Interviewer: What surface does the binder cover on our target, immunity protein 35 of a polymorphic toxin system from Saccharothrix violaceirubra?

Designer: It covers an exposed strand, a neighboring arginine-rich helix and a loop of glycine and histidines. The structures and outcomes here are all model predictions, so experiments might tell a different story.

Interviewer: The target sequence is: MTFDRKEYEEFVAAMIEDERPRMFAVLREYGECEDAEVVAWGFAWTGHATALLPGGNVLRSGSADRAARVLERGHHGPTRLVWMDHSA

The starting minibinder, 92 residues long, is: MSEEEKYTLEIGIDEDGKPYLAVYNEDGEQLLRLTATKEIAKIVEELEDFDDLYLEINNEDHREKVRELIEKFKKEGGKAEDLVEEIIDILN

A model of the two together, with the target as the first chain:
């Protein structure tokens, strides 16, 4: 009787897990442990990533790492890629 | 139409295998295209994996600054690398 619902829930959970991207942030750091700010939030799939910048701009690249490297260009300081799903 | 006003900066490899940089306005009109130069090839190499890069410039103030920057570049010339750096500065 509840068997349909349970099977459906398992199907949906597996689909979501199979399709789930990794969420990341790009952090800009100032000085040596002095200050930092989040300059982008994004999601990465195999072979592509999308990062959202403050102000509504969007950066699309092949990876989260490339997105972080692009954001280091110009007069800005170094960036660090931070994954939201780290176990530690 | 006006709700999807964006500029697009593209840096990558075209269908002929040549590096390019292009900027398009909200109507899809090409504001700038640079191809097959040593500077563009260097920019693509510095991004380390030669995947296409796309920047959607949705912020109205940033679009205005980028338009002015493109017009200045066309009139006065300059290095493509510097243009890319200045665009990134506007978006950050």
């Amino acid at each position: 009787m509840t068997f349909d619902r349970k099977e459906y829930e398992e199907f949906v959970a597996a689909m979501i897990e199979d399709e789930r991207p990794r969420m990341f942030a790009v952090l800009r750091e100032y000085g040596e442990c002095e200050d930092a700010e989040v300059v982008a939030w994004g999601f990465a799939w195999t072979g592509h990533a999308t990062a959202l910048l403050p102000g509504g701009n969007v950066l699309r690249s092949g990876s989260a790492d490339r997105a972080a490297r692009v954001l280091e260009r110009g007069h800005h300081g170094p960036t660090r890629l931070v994954w939201m799903d780290h176990s530690a | 139409m006006s709700e999807e006003e964006k500029y697009t900066l593209e840096i990558g490899i075209d269908e002929d295998g040549k590096p390019y940089l292009a900027v398009y306005n909200e109507d899809g009109e090409q504001l700038l295209r640079l191809t097959a130069t040593k500077e563009i090839a260097k920019i693509v190499e510095e991004l380390e994996d030669f995947d296409d890069l796309y920047l959607e410039i949705n912020n109205e103030d940033h679009r205005e600054k980028v338009r002015e920057l493109i017009e200045k570049f066309k009139k006065e010339g300059g290095k493509a690398e510097d243009l890319v750096e200045e665009i990134i500065d506007i978006l950050n």

How do they fit together?

Designer: The binder's fourth strand pairs with the target's, Y54 with target R60 and E56 with target V58. Its first helix meets target R66, V70 and R73, and its third runs along target R73 to H76. This is our reference, the best design so far, to which swaps are made.

Interviewer: What happens with L47Y and L53E?

Designer: The design ranks lower, and no reliable binding pose emerges. In the reference, binder L47 rests against target R66 and V70, and binder L53 against target L59, S61 and V70. Crowding that largely nonpolar patch or putting a charge into it could each be responsible.

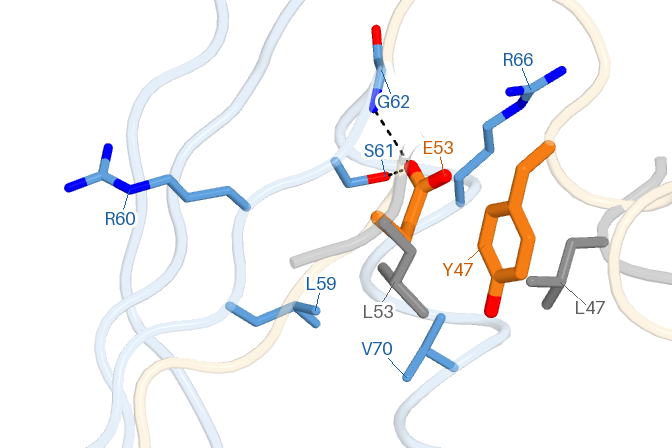
L53E and L47Y near target L59, R66 and V70, with old side chains gray, new ones orange and target residues blue. Only one of the repeated predictions is pictured each time, with dashes for its possible hydrogen bonds; the description keeps to bonds found in a majority of the models.

Interviewer: And D49R with L53D?

Designer: These are predicted to destabilize the complex greatly, leaving its arrangement uncertain. Binder D49 only grazes target R66, though an arginine there might repel it. Aspartate at binder 53 again offers charge to a greasy patch, plausibly a costly mismatch.

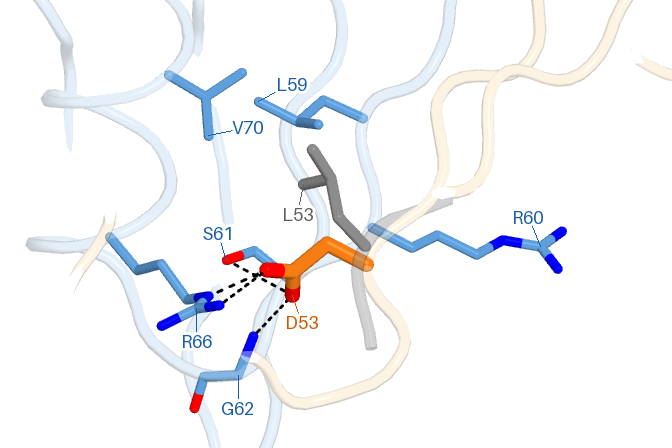
L53D beside target L59, S61 and V70.

Interviewer: How about L55I and E85D?

Designer: This design ranks higher and becomes the reference. Binder I55 sits against target L59 as the leucine does, and its branched shape generally suits strands. The shorter D85 keeps the salt bridge to target R73 and adds a hydrogen bond to the backbone of target G74. Either swap could supply the gain.

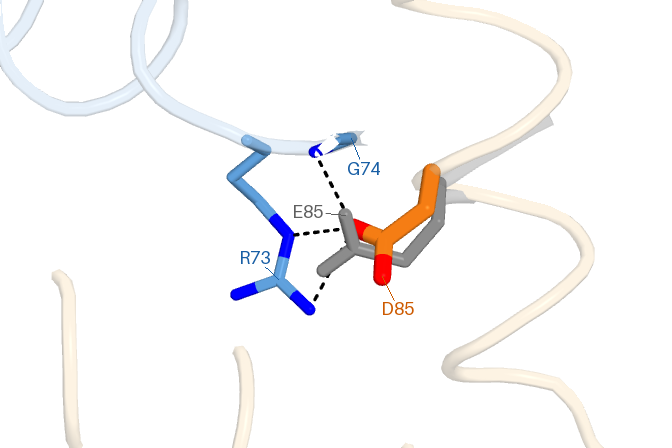
E85D with target R73 and G74.

Interviewer: What do E46D and D89T do?

Designer: The ranking hardly moves, so the reference stays. Shortening binder 46 gives up its salt bridge to target R73. Threonine at 89 leaves target G74 but still hydrogen-bonds to the backbone of target H75 and lies against H75 and H76. Neither original side chain seems indispensable.

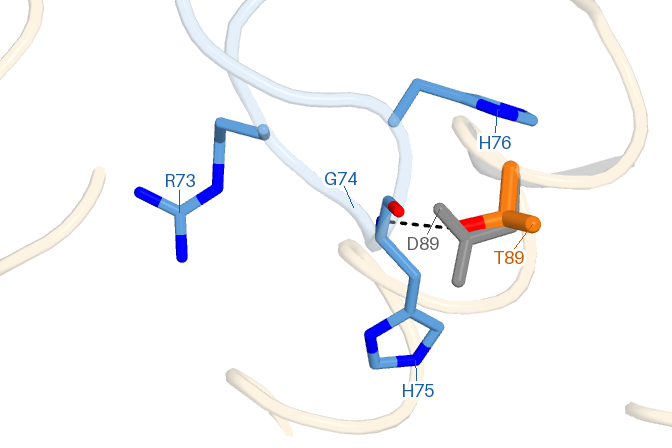
D89T along target G74, H75 and H76.

Interviewer: Suppose we take D89E and N92H.

Designer: Predicted stability is essentially unchanged. Binder E89 keeps the bond to the target's H75 backbone but loses aspartate's other hydrogen bonds to the histidines. Binder 92, previously just resting on target H76, now hydrogen-bonds to target R28 and H76 and touches L71. Gains and losses may cancel.

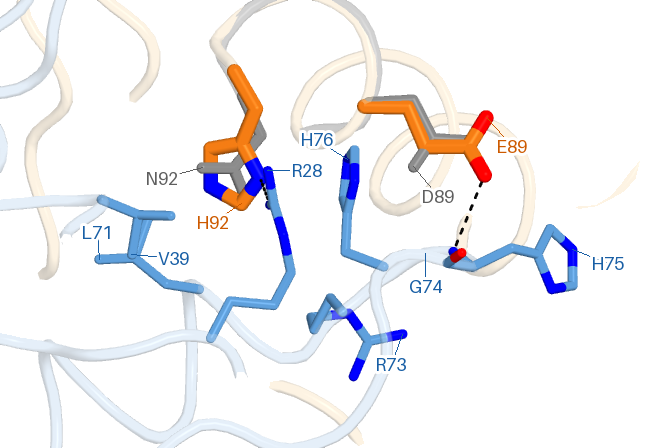
D89E and N92H near target R28, L71, H75 and H76.

Interviewer: Where do D52E and E56R leave us?

Designer: With a design that ranks lower. Binder 52 is peripheral with either side chain. R56 preserves the backbone pairing with target V58 but loses the packing there and the salt bridge to target R60. Setting one positive charge beside another is the likelier cause.

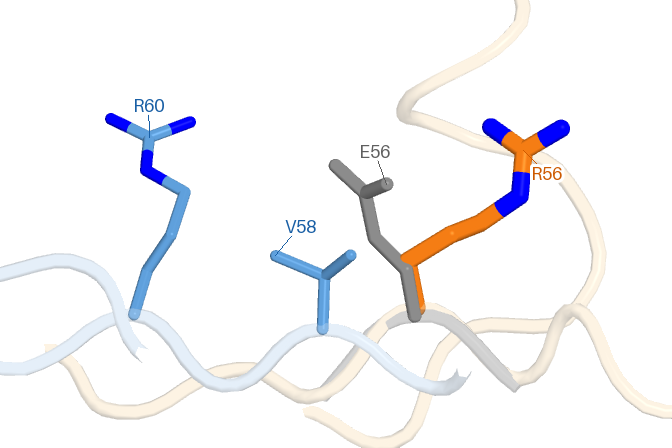
E56R opposite target V58 and R60.

Interviewer: What about L47P and I55Q?

Designer: The design ranks far lower and has no dependable pose. Binder L47 contacts target V70 and hydrogen-bonds through its backbone to R66, and proline could distort that helix. Glutamine at 55 puts a polar group where isoleucine meets target L59. Both are plausible culprits.

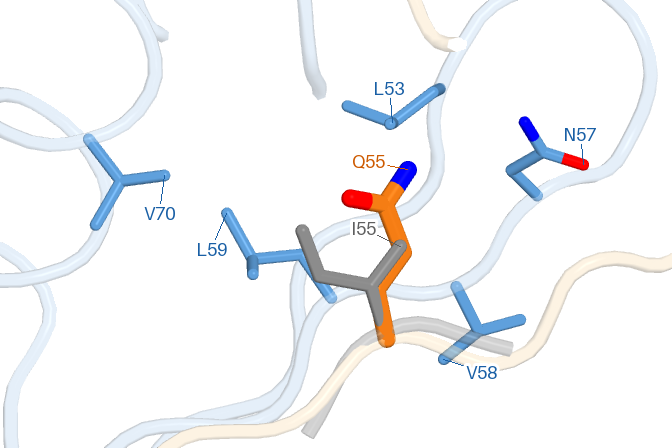
I55Q near target V58, L59 and V70.

Interviewer: How does E56Y fare with L91Q?

Designer: The pair is predicted to destabilize the complex. Binder Y56 packs against target V58 and R60, with a hydrogen bond replacing the salt bridge to R60. Binder 91 goes from slight contact to touching target L53 and hydrogen-bonding to target N57. The lost charge pairing might matter, but the added contacts make the decline hard to explain.

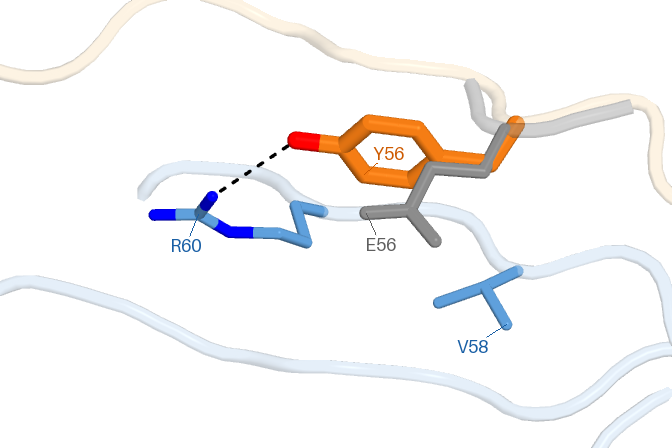
E56Y beside target V58 and R60.

Interviewer: And E56Y with N59I?

Designer: That ranks much lower, and the model cannot place the binder convincingly. Binder N59 normally hydrogen-bonds to the backbone of target G55, which isoleucine's side chain cannot do. Since the other tyrosine design keeps its pose, I suspect N59I deepens the loss.

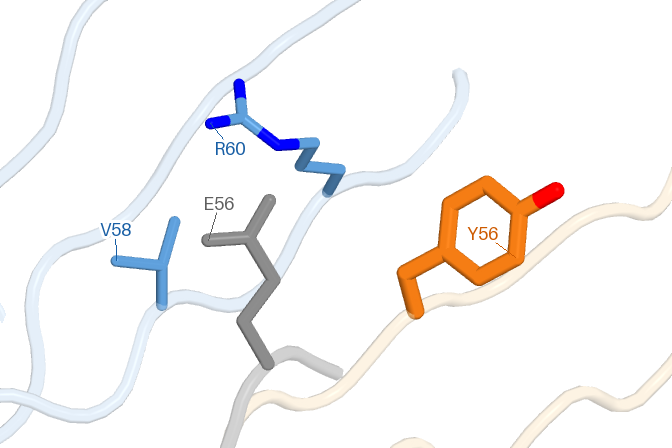
E56Y laid onto the earlier design's pose, with target V58 and R60.

Interviewer: What comes of I57L and E81S?

Designer: They rank about level with the reference. Binder 57 only brushes target N57, and binder 81 only brushes target R73, before and after. There is apparently little contact here to lose.

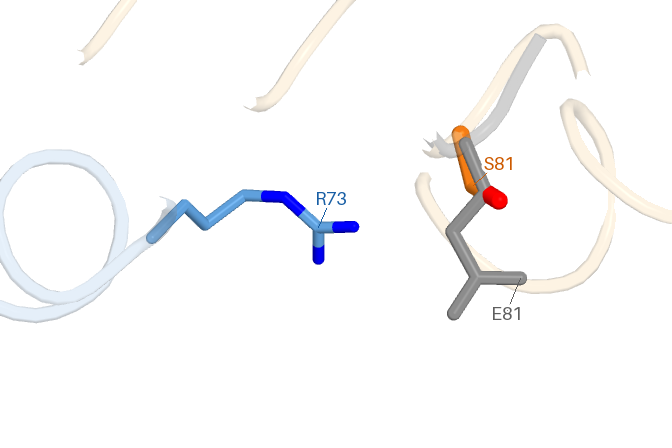
E81S near target R73.

Interviewer: What if we use L47M and L91W?

Designer: The design ranks lower. Binder M47 packs against target R66 but loses leucine's contact with V70. The bulky W91 settles against target L53, P54 and N57, while binder D89 loses a hydrogen bond to target H75. The added surface may not repay those losses.

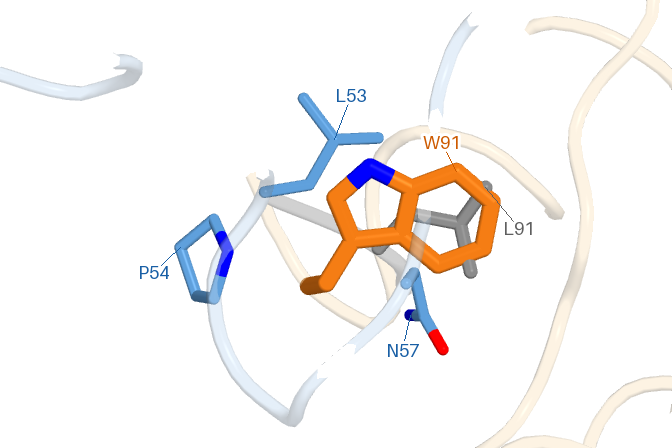
L91W against target L53, P54 and N57.

Interviewer: How do D49G and N92Q do?

Designer: They are predicted to stabilize the complex, and both enter the reference. Binder Q92 reaches beyond asparagine's contact with target H76, hydrogen-bonding to target R28 and the L71 backbone and packing against L71. G49 still only skims target R66, but binder E48 and D51 gain polar contacts with that arginine. Glutamine's reach, glycine's flexibility or both may help.

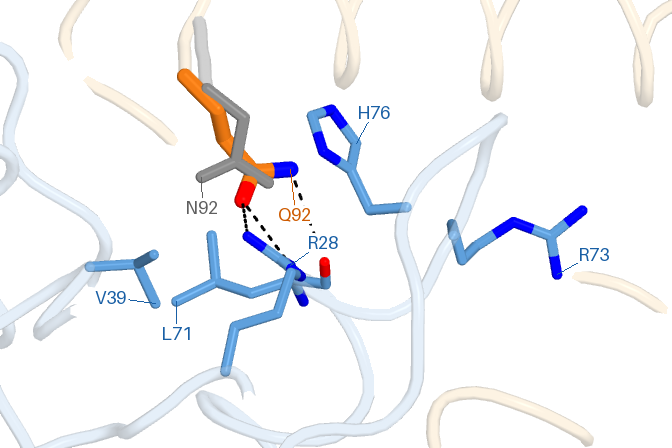
N92Q among target R28, L71 and H76.

Interviewer: And L47M combined with I55R?

Designer: The ranking drops far lower, with no trustworthy pose. In the reference, binder L47 lies against target V70 and R73, and I55 against target L59. The earlier methionine design stays docked, so a large charged group facing L59 is the stronger suspect.

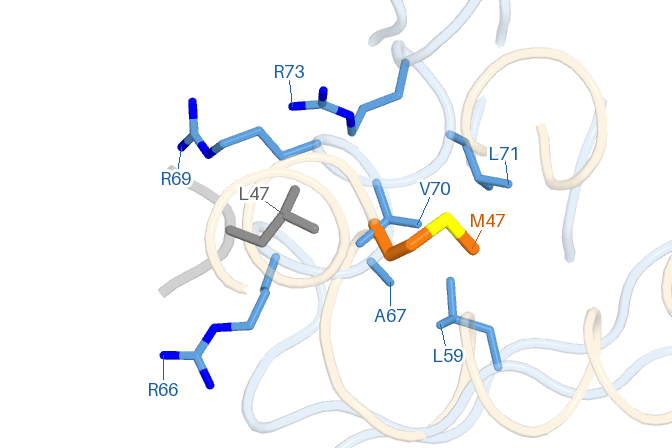
L47M laid onto the earlier design's pose, near target R66, V70 and R73.

Interviewer: What is the effect of L53S and E81D?

Designer: They are predicted to destabilize the complex. Binder S53 hydrogen-bonds to target S61 but gives up target L59 and V70. D81 gains a salt bridge to target R73, while binder D51 loses its own to R66. New polar bonds seem a poor substitute for nonpolar packing at 53.

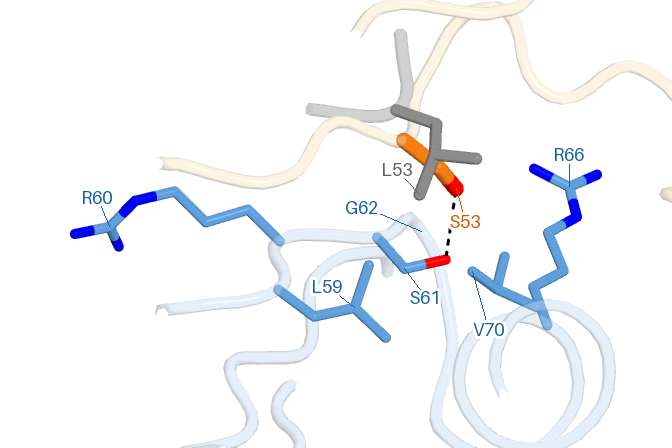
L53S near target L59, S61 and V70.

Interviewer: What about E46S and E56Q?

Designer: The design ranks much the same. Binder 46 loses its salt bridge to target R73, and binder E48 lets go of target R66. Q56 keeps the backbone pairing with target V58 and hydrogen-bonds to target R60 without a charge. So the salt bridge at 56 looks optional, and its loss alone probably doesn't explain the tyrosine results.

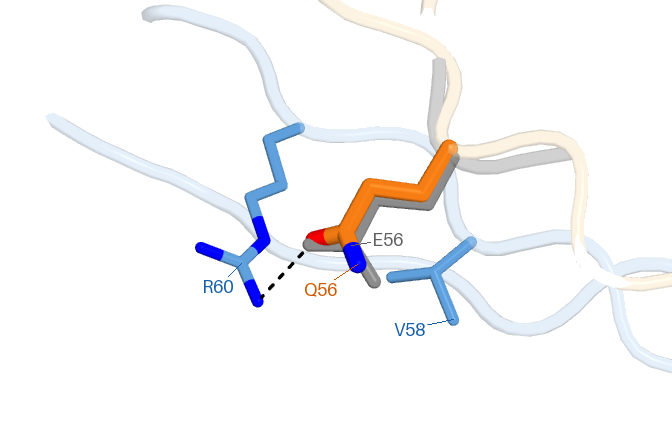
E56Q facing target V58 and R60.

Interviewer: How do N59S and H62F turn out?

Designer: A large destabilization is predicted, and the binding mode becomes unclear. Binder N59 and H62 normally hydrogen-bond to target G55 and N57. Serine may be too short to do asparagine's job, and phenylalanine's ring cannot replace histidine's bond, though I can't separate the effects.

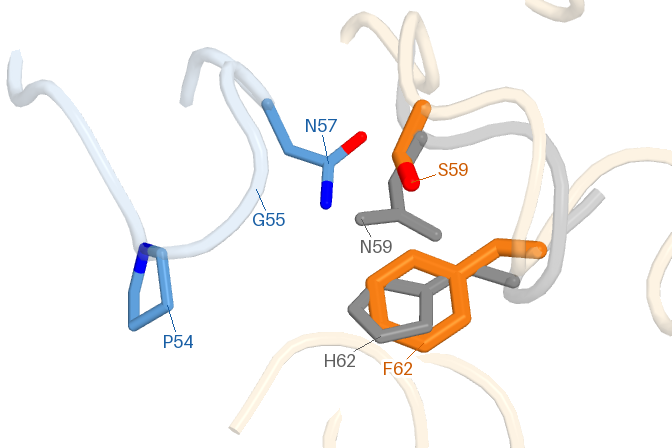
N59S and H62F beside target P54, G55 and N57.

Interviewer: And E48A with L53V?

Designer: This ranks higher, so it is the new reference. Binder V53 keeps target S61 and V70 but leaves L59. A48 surrenders the salt bridge to target R66, as does binder D51, while the backbones of binder E45 and E46 gain hydrogen bonds to it. Valine suits strands and alanine suits helices, so the fit may improve, but the contacts don't settle why.

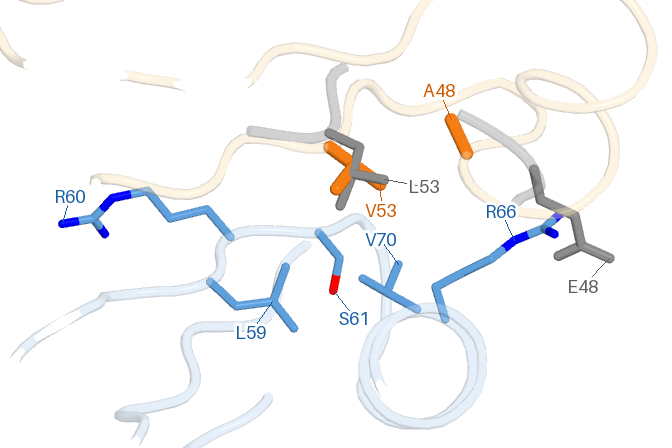
L53V and E48A near target S61, R66 and V70.

Interviewer: What do T8I and E64K change?

Designer: The ranking is practically unmoved. Neither binder position has steady contact with the target, before or after. Binder L91 loses a backbone hydrogen bond to target N57, with no evident cost.

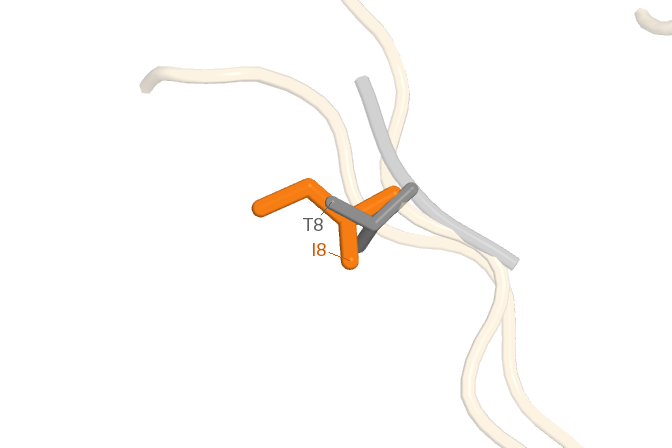
T8I, with no target residue close enough to draw.

Interviewer: And D51N with D61E?

Designer: Predicted stability stays about the same, so the reference holds. Binder 51 rests on target G62 with or without its charge, and binder 61 makes no lasting target contact either way.

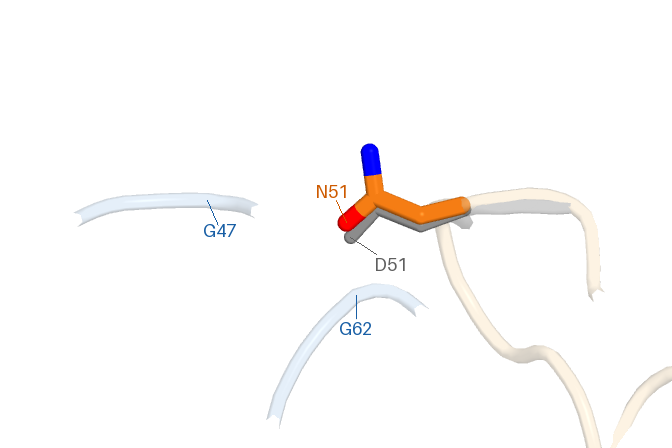
D51N near target G47 and G62.

Interviewer: Which design is best overall?

Designer: The one carrying E48A, D49G, L53V, L55I, E85D and N92Q. It ranks far higher than the start, and its interface is predicted with confidence.

Its sequence is: MSEEEKYTLEIGIDEDGKPYLAVYNEDGEQLLRLTATKEIAKIVEELAGFDDVYIEINNEDHREKVRELIEKFKKEGGKAEDLVDEIIDILQ

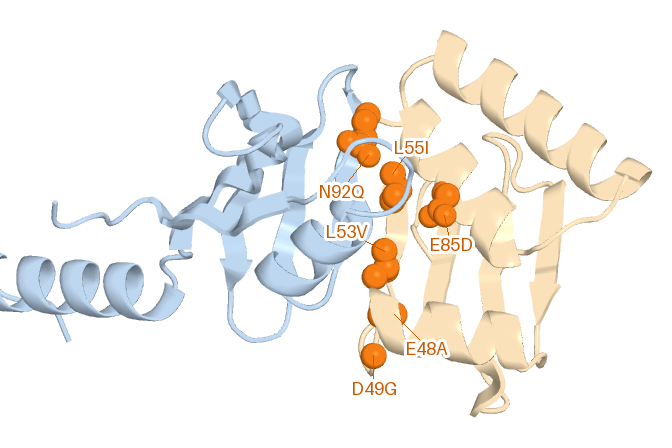
The final complex, target pale blue and binder pale orange, with side chains that differ from the start as orange spheres.

Interviewer: So what does this target want from a binder?

Designer: The predictions favor a paired strand, through binder 54 and 56, backed by nonpolar side chains: leucine at 47, valine at 53 and isoleucine at 55, covering target L59, S61 and V70. Glutamate or glutamine at 56 suits target R60. Asparagine at 59 and histidine at 62 supply hydrogen bonds to target G55 and N57.

Along the binder's third helix, they favor aspartate at 85 for target R73 and G74, a hydrogen-bonding residue at 89 for target H75, and glutamine at 92 for target R28 and L71. Small residues at binder 48 and 49 accompany backbone contacts with target R66.

Because the swaps come in pairs, individual credit is uncertain. Still, the predictions argue against polar or charged side chains at binder 53 and 55, replacing L47, arginine or tyrosine at 56, bulkier or polar replacements at 91, and disturbing N59 and H62. They also suggest that an extra salt bridge is a poor trade for the nonpolar packing at the center.